User: The target is an ATP-binding domain-containing protein from Bacillales, and the binder is a nanobody, each numbered sequentially along its chain.

Target: MRYEFEEIKKMIYGFLKSEFHSLGIICKTQVQAREVNQTIKNLSKDVYLLSFDSEEYHEGIIITSTHMAKGLEFDQVIVPFVDEPTYHTELDKSLLYIACTRAMHKFDLLYSGDRTLLLRSE

Starting nanobody: QVQLVESGGGVVQTGDSLMLSCTVSGHILGFPGVGWFRQTPRKQREFVAAILTREDLGIYGNSVKGRFTVSRDNAKNMVYLRMNSLKPEDTAVYFCAVPEPGKTVSTEPEAFSYWGQGTQVTVSS

Predicted complex (target, then binder):
Amino acid sequence: MRYEFEEIKKMIYGFLKSEFHSLGIICKTQVQAREVNQTIKNLSKDVYLLSFDSEEYHEGIIITSTHMAKGLEFDQVIVPFVDEPTYHTELDKSLLYIACTRAMHKFDLLYSGDRTLLLRSE
Amino acid sequence: QVQLVESGGGVVQTGDSLMLSCTVSGHILGFPGVGWFRQTPRKQREFVAAILTREDLGIYGNSVKGRFTVSRDNAKNMVYLRMNSLKPEDTAVYFCAVPEPGKTVSTEPEAFSYWGQGTQVTVSS
């Protein structure tokens, strides 16, 4: 079971009990966003995948990619899969910054990958 | 045992600049990020800024965006918070903090496991 999905579930339940009206789960790519959607779509009727085929914005839980989230704002943002394979280049850093700035009140960056490699570096 | 030590606090006037330092024991790249929080008496800690250590990317709370910058020096295991255009509302005890190595970087203080003792910043009018 992926660590990120257990954390996402916990944060979704917290969001649903909160005063917030919008939660953005912003991945680097639409492929990652579809993976998250397939895993969590049944946790609430208010989970929506925003893709090229989407015609309207919904309140609730929006799962999408950074490109699709540009120009949108959310009360709360979750950025999963923050790891070296996903966010490597200077362009990737800009995408990560854009994702974080969609949050009006609260954000969480879910760092994944091998933390022991980071602890071993000098 | 992770230890964090803040320094650089003091009394300054409105409009002044001040730079805070946070020294982190061990290797700073062993943590996904370093957060800066501030607290006034009888209030909860407020998110100020964070730096993602590997990405060298600063993220800021709305009340300080455009006035504060965060940076790091990996060789010295230090993180800096440069505060420009200080206002009386910035008066607080400033803390640096890190999450556990396998945890998230967040605006929420509960996500951070290790805290410094804090340094007082007082901005007089």
């Amino acid at each position: 079971m992926r660590y990120e999905f257990e954390e996402i579930k916990k944060m979704i339940y917290g969001f649903l009990k909160s005063e917030f009206h919008s939660l953005g789960i912003i991945c680097k790519t639409q492929v990652q966003a579809r993976e998250v959607n397939q895993t969590i779509k049944n946790l609430s009727k208010d989970v929506y995948l925003l893709s090229f085929d989407s015609e309207e914005y919904h309140e609730g839980i929006i799962i999408t990619s950074t490109h699709m989230a540009k120009g949108l704002e959310f009360d709360q943002v979750i950025v999963p899969f923050v790891d070296e394979p996903t966010y490597h280049t200077e362009l990737d850093k800009s995408l990560l910054y854009i994702a974080c700035t969609r949050a009006m009140h609260k954000f969480d960056l879910l760092y994944s990958g091998d933390r022991t490699l980071l602890l071993r570096s000098e | 045992q992770v230890q964090l030590v803040e320094s650089g606090g003091g009394v300054v006037q409105t409009g002044d600049s001040l730079m805070l330092s946070c020294t982190v024991s061990g290797h700073i790249l062993g943590f996904p990020g370093v957060g800066w929080f501030r607290q006034t008496p009888r209030k909860q800690r407020e998110f100020v800024a964070a730096i993602l250590t590997r990405e060298d990317l600063g993220i800021y709370g709305n009340s300080v965006k455009g006035r504060f910058t965060v940076s790091r020096d990996n060789a010295k295991n230090m993180v800096y918070l440069r505060m420009n255009s200080l206002k009386p509302e910035d008066t607080a005890v400033y803390f640096c903090a890190v999450p556990e190595p396998g945890k998230t970087v967040s605006t929420e203080p509960e996500a951070f496991s290790y805290w410094g003792q804090g340094t007082q910043v007082t901005v007089s009018s």

How does this design sit?

Reply: The structures and binding effects described here are computed predictions, not experimental findings. In the binder's CDR3, Val105 and Thr107 pair backbone to backbone with a target strand at Leu109 and Phe107. In CDR2, Glu55, Leu57 and Ile59 lie along the target helix bearing Lys93, Leu96, Tyr97 and Cys100.

User: What happens with the binder swaps p.Gly30Glu, p.Ile59Leu and p.Thr104Ala?

Reply: Gly30 grazes target Leu118 and Leu119, Ile59 rests on target Cys100 and Phe107, and Thr104 meets target Leu109 and Leu110. The variant is a much poorer predicted binder than the start. It has no reliable pose, so contacts cannot explain why.

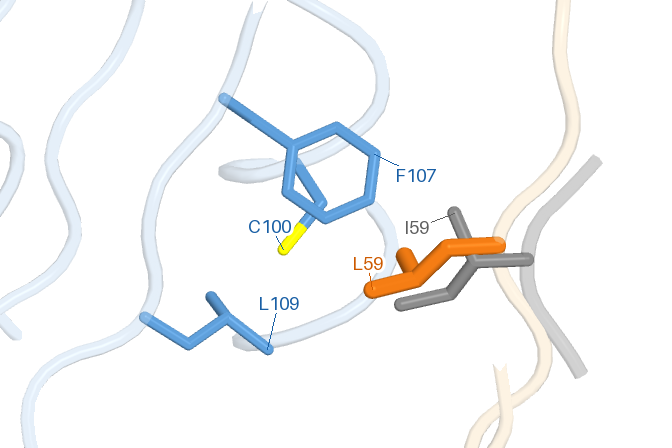
Binder p.Ile59Leu is shown near target Cys100 and Phe107, with the old side chain gray, the new one orange and target residues blue. The close-ups each come from a single predicted structure, whose polar contacts are dashed; the text follows the consensus of the predictions, so the two can differ.

User: And p.Leu57Phe, p.Thr104Asn and p.Ser106Tyr?

Reply: Leu57 touches target Leu96 and Tyr97, Thr104 lies on the strand, and Ser106 hydrogen-bonds to target Asp108 and the Phe107 backbone. This step gives a far poorer predicted binder, with no dependable placement. Tyrosine may crowd the strand, though nothing isolates it.

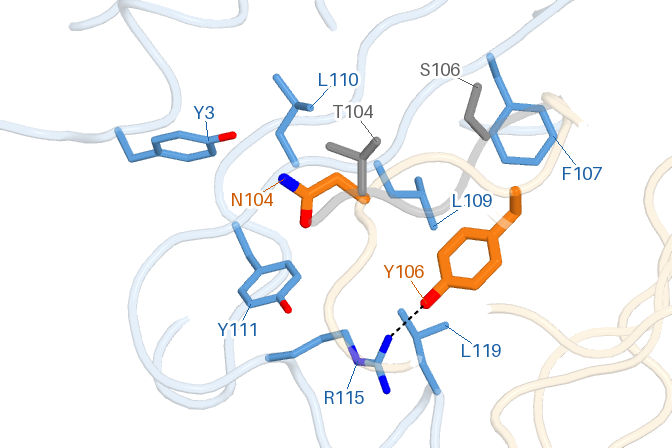
Binder p.Thr104Asn and p.Ser106Tyr appear with target Phe107, Leu109 and Leu110.

User: What about p.Arg54Thr with p.Ser106Thr?

Reply: Arg54 leans on target Glu84, while Ser106 bonds to the strand. Against the start, this is a much poorer predicted binder. Its position is uncertain, and either swap could be responsible.

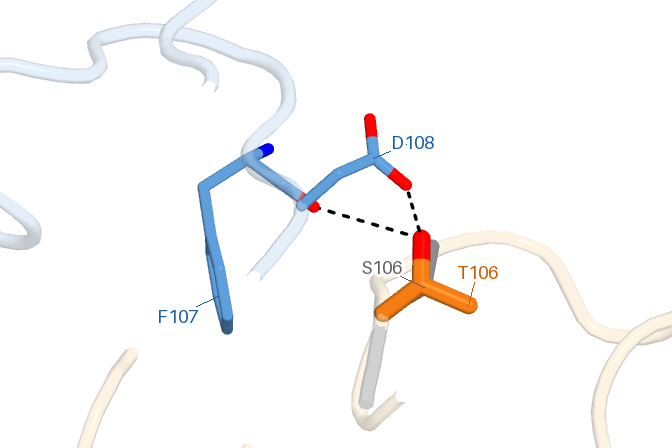
Binder p.Ser106Thr is drawn beside target Phe107 and Asp108.

User: How do p.Leu52Tyr, p.Glu55Thr and p.Val105Trp fare?

Reply: Leu52 and Val105 both touch target Leu109, and Glu55 contacts target Lys93. A far poorer predicted binder results, leaving the start as the incumbent. No trustworthy pose emerges; perhaps the bulky rings cannot share that space.

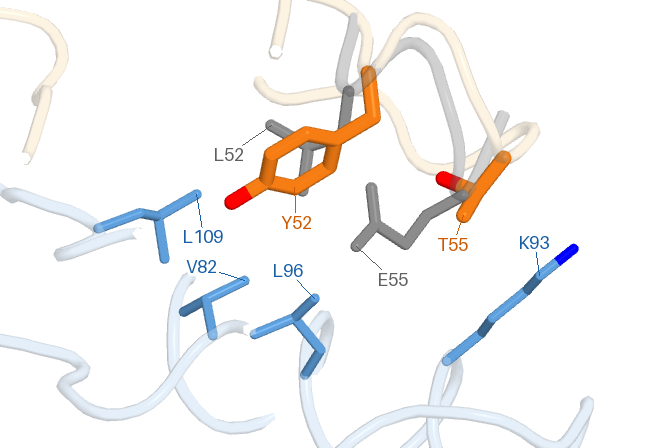
Binder p.Leu52Tyr and p.Glu55Thr are overlaid on the earlier pose near target Lys93 and Leu109.

User: What do p.Ile59Phe and p.Lys103Tyr do?

Reply: Ile59 sits on target Cys100 and Phe107, while Lys103 only brushes target Tyr3, Tyr111 and Arg115. The variant is a much better predicted binder and becomes the incumbent.

Phe59 additionally reaches target Tyr97 and Leu109. Tyr103 hydrogen-bonds to target Glu7 and lies against Met11, Asp108 and Leu110, and binder Gly102 gains a backbone bond with target Tyr111. Tyrosine plausibly suits this mixed patch by covering nonpolar surface while offering its hydroxyl to an acid, but this step cannot apportion the credit.

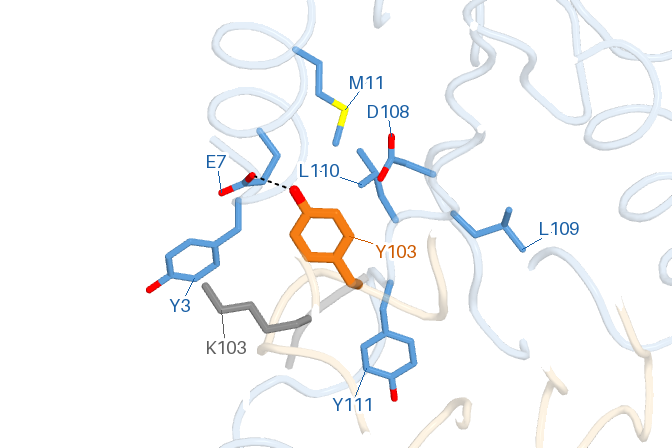
Binder p.Lys103Tyr is shown among target Glu7, Met11, Asp108 and Leu110.

User: And p.Glu55Tyr, p.Thr107Asn and p.Glu108Gln?

Reply: Glu55 contacts target Lys93, Thr107 pairs with target Phe107, and Glu108 forms a salt bridge with target Lys106. Together the swaps make a better predicted binder, and all carry forward into the new incumbent.

Tyr55 hydrogen-bonds to the target backbone at Asp83 and Tyr87 and nestles against Tyr87, Lys93 and Leu96. Asn107 keeps the pairing and adds a bond to the backbone of target His105. Gln108 still touches target Lys106. The added bonds and packing probably outweigh the lost salt bridge.

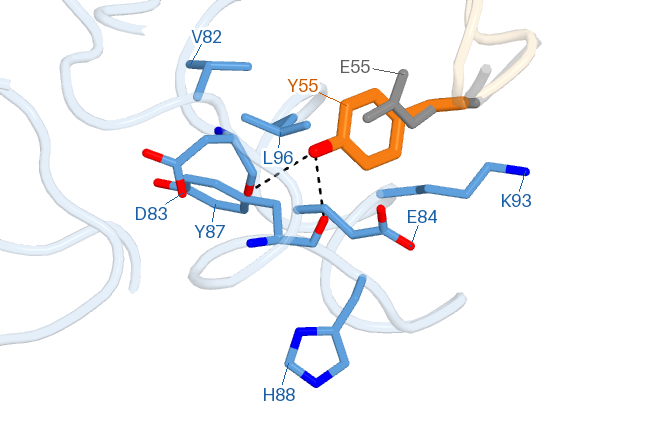
Binder p.Glu55Tyr appears with target Asp83, Tyr87, Lys93 and Leu96.

User: What comes of p.Tyr55Arg, p.Pro99Asp and p.Pro101Ile?

Reply: Tyr55 holds the site just described, Pro99 has no lasting contact, and Pro101 meets target Arg115. This is a much poorer predicted binder than the incumbent. Arg55 keeps the hydrogen bonds and forms a salt bridge with target Glu84, but the ring's packing is gone. Binder Gly102 and Tyr103 also lose contacts, suggesting that removing the prolines loosens CDR3.

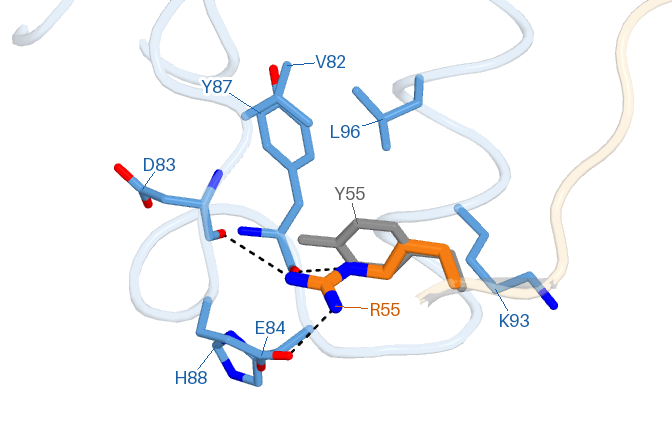
Binder p.Tyr55Arg is drawn near target Asp83, Glu84 and Tyr87.

User: How about p.Leu52Pro, p.Gly102Asn and p.Thr104Ile?

Reply: Leu52 and Thr104 both touch target Val82 and Leu109, and Gly102 pairs with target Tyr111. The step yields a poorer predicted binder. Asn102 reaches target Tyr3 and Ile104 adds target Leu110, but Pro52 loses contact and isoleucine lacks the hydroxyl that bonds to the target Leu109 backbone. Those losses may outweigh the extra packing.

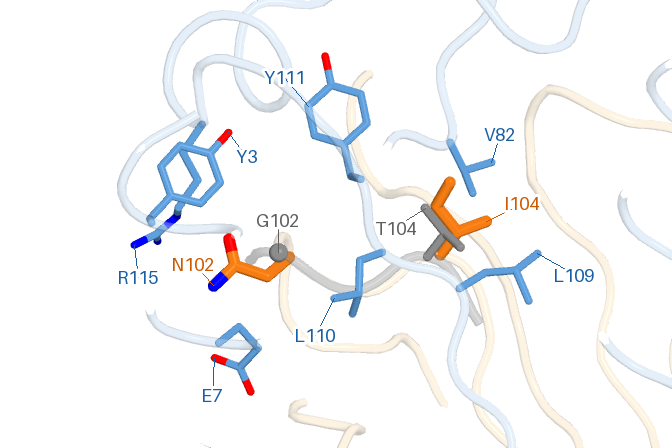
Binder p.Thr104Ile and p.Gly102Asn appear with target Tyr3, Leu109 and Tyr111.

User: What about p.Leu57Asn with p.Gly102Ser?

Reply: Leu57 now rests on target Lys93 and Leu96, and Gly102 bonds to target Tyr111. The pair makes a far poorer predicted binder. The nanobody shifts: Asn57 bonds to the target Lys93 backbone but leaves Leu96, and Ser102 has no stable contact. Lost hydrophobic cover or lost glycine flexibility could be the cause.

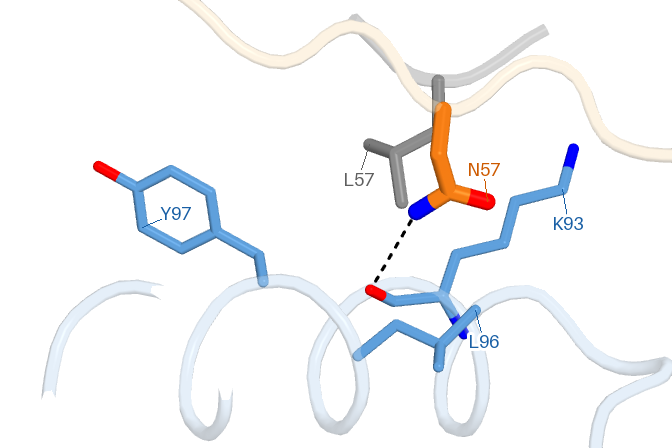
Binder p.Leu57Asn is shown beside target Lys93, Leu96 and Tyr97.

User: And p.Val105Met, p.Ser106Ile and p.Ser113Gln?

Reply: Val105 pairs with target Leu109, Ser106 bonds to target Phe107 and Asp108, and Ser113 has no regular partner. The outcome is a much poorer predicted binder. In an altered pose, Met105 touches target Asp108 and Ile106 touches target Phe107 and Leu109, without the former hydrogen bonds. The larger side chains probably disturb the strand pairing.

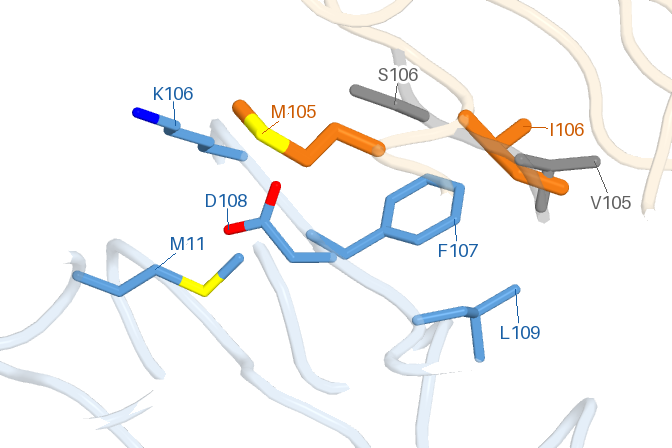
Binder p.Val105Met and p.Ser106Ile appear near target Phe107, Asp108 and Leu109, with the old binder overlaid on the new pose.

User: What follows from p.Phe31Asp, p.Phe59Lys and p.Tyr114Glu?

Reply: Only Phe59 has consistent contacts, with target Tyr97, Cys100 and Phe107. This variant is a far poorer predicted binder. Lys59 loses target Tyr97 and brings a charge to a largely nonpolar patch, which is likely costly. Replacing the other aromatics with acids might also unsettle the binder's loops.

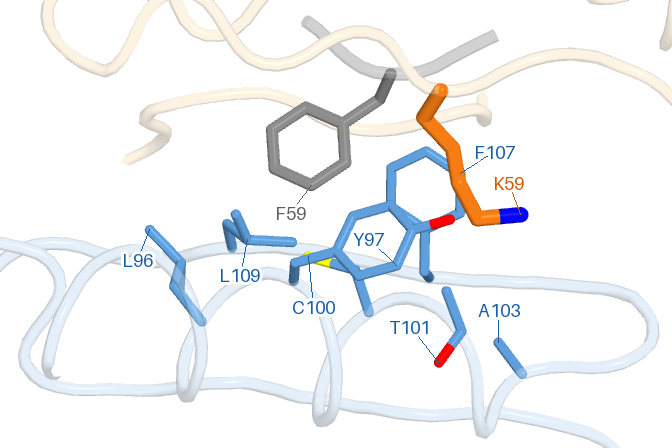
Binder p.Phe59Lys is drawn with target Tyr97, Cys100 and Phe107.

User: How do p.Ser106Asn, p.Gln108Leu and p.Ala111Ile compare?

Reply: Ser106 bonds to the strand, Gln108 touches target Lys106, and Ala111 skims target Asp108. Beside the incumbent, this is a much poorer predicted binder. Leu108 stays on target Lys106, and Asn106 keeps the bond to target Asp108 but loses the one to Phe107 as the binder moves. Serine's small size may matter here.

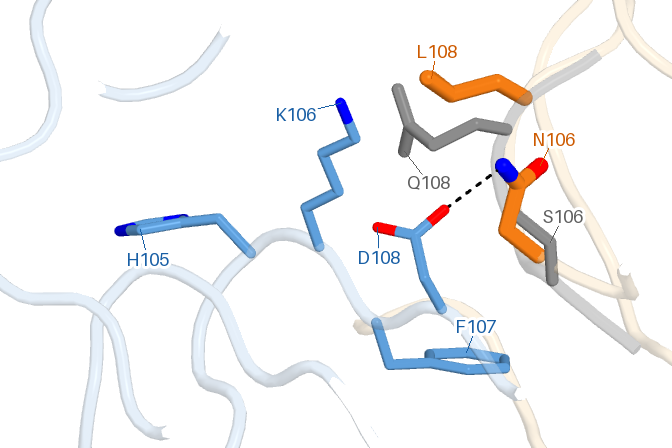
Binder p.Ser106Asn and p.Gln108Leu are shown along target Lys106, Phe107 and Asp108.

User: And p.Gly30Asp with p.Phe59Ile?

Reply: Gly30 grazes target Leu118, and Phe59 covers target Tyr97, Cys100 and Phe107. The result is a comparable predicted binder, so the incumbent stays. Asp30 makes no lasting contact, while Ile59 retains target Cys100 and Phe107. The ring therefore seems dispensable, hinting that Tyr103 supplies much of the gain from their shared step.

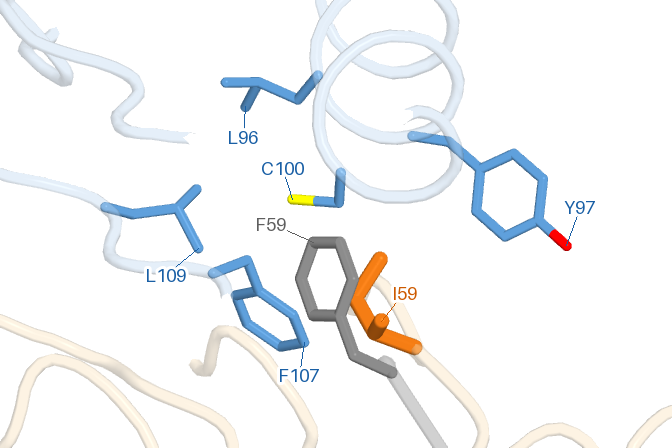
Binder p.Phe59Ile appears beside target Tyr97, Cys100 and Phe107.

User: What happens with p.Gly30Val, p.Tyr55Val and p.Ser113Asp?

Reply: Gly30 and Ser113 contribute little contact, whereas Tyr55 engages target Asp83, Tyr87, Lys93 and Leu96. These swaps produce a far poorer predicted binder. The pose changes, and Val55 touches only target Lys93. Valine is probably too short to fill the site, and it has no hydroxyl.

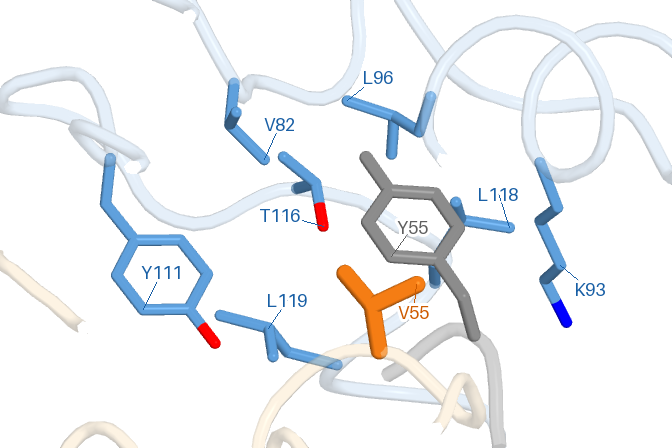
Binder p.Tyr55Val is shown near target Val82, Lys93 and Leu96.

User: What about p.Leu57Gln and p.Gln108Glu?

Reply: Leu57 lies on target Lys93 and Leu96, and Gln108 on target Lys106. The variant is a much poorer predicted binder. Glu108 keeps its contact, but Gln57 merely brushes target Lys93 and Tyr97. Lost hydrophobic packing on the helix seems the likelier cause, consistent with the Asn57 variant.

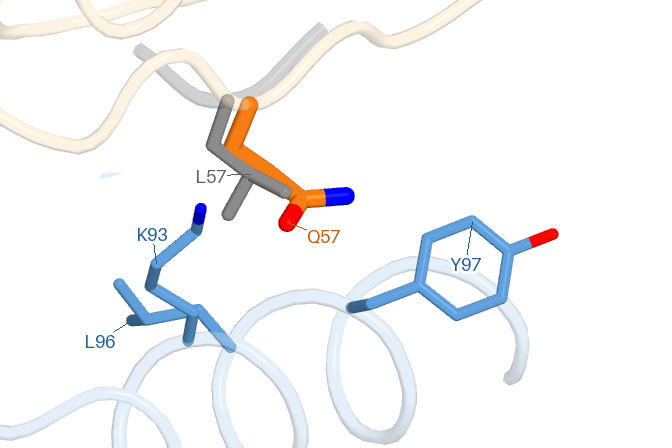
Binder p.Leu57Gln is drawn with target Lys93, Leu96 and Tyr97.

User: And p.Pro101Gln, p.Asn107Val and p.Ala111Lys?

Reply: Pro101 meets target Arg115, Asn107 bonds to the target backbone at His105 and Phe107, and Ala111 skims target Asp108. A far poorer predicted binder comes out. Gln101 makes a backbone bond to target Tyr3, and Lys111 remains peripheral. Val107 keeps the strand pairing without the side-chain bonds, and binder Glu100 approaches target Glu7. Both the missing bonds and charge repulsion may contribute.

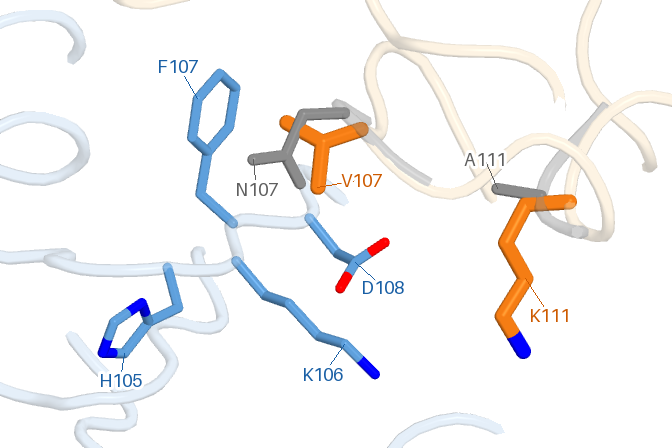
Binder p.Asn107Val and p.Ala111Lys appear with target His105, Phe107 and Asp108.

User: How do p.Gly30Asn, p.Gly58Trp and p.Ala111Asn fare?

Reply: The old residues lightly touch target Leu118, Tyr97 and Asp108, respectively. This step gives a poorer predicted binder. Asn30 remains marginal, Trp58 finds no stable partner, and Asn111 hydrogen-bonds to target Asp108. Binder Leu52 loses its packing, perhaps because tryptophan distorts CDR2.

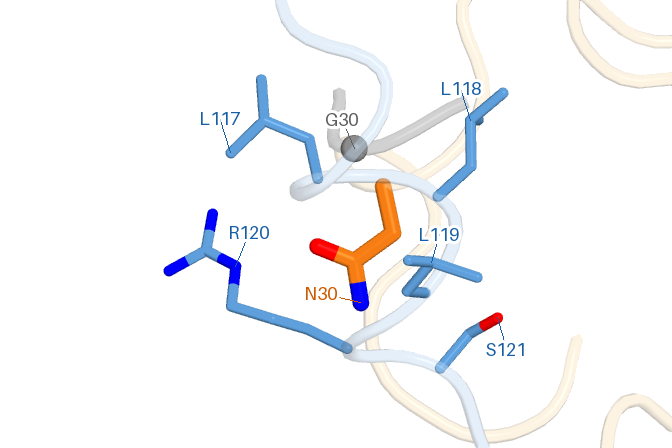
Binder p.Gly30Asn is shown near target Leu118 and Leu119.

User: Which design is best overall?

Reply: It is the incumbent carrying p.Glu55Tyr, p.Ile59Phe, p.Lys103Tyr, p.Thr107Asn and p.Glu108Gln, a much better predicted binder than the start, with a confidently modelled interface.

Final nanobody: QVQLVESGGGVVQTGDSLMLSCTVSGHILGFPGVGWFRQTPRKQREFVAAILTRYDLGFYGNSVKGRFTVSRDNAKNMVYLRMNSLKPEDTAVYFCAVPEPGYTVSNQPEAFSYWGQGTQVTVSS

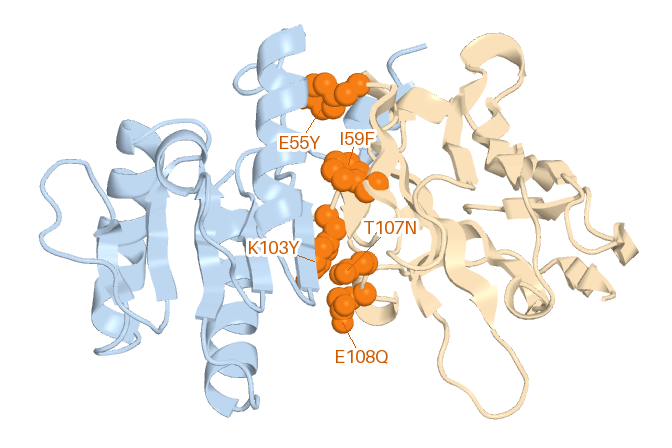
The whole complex shows the target in pale blue and the binder in pale orange, with side chains that differ from the start as orange spheres.

User: What does this target want from a binder?

Reply: The predictions favor a CDR3 paired with the target strand around Phe107 and Leu109. On the binder, that means Gly102, a compact Val105, and small hydrogen-bonding side chains at Thr104, Ser106 and Asn107. They also favor tyrosines at binder positions 55 and 103, combining ring packing with hydrogen bonds, and hydrophobic residues in CDR2: leucine at 52 and 57, and phenylalanine or isoleucine at 59.

They disfavor polar residues at binder position 57, lysine at 59, losing the ring at 55, and larger side chains at 105 or 106. Because the swaps come in groups, each of these preferences remains an inference.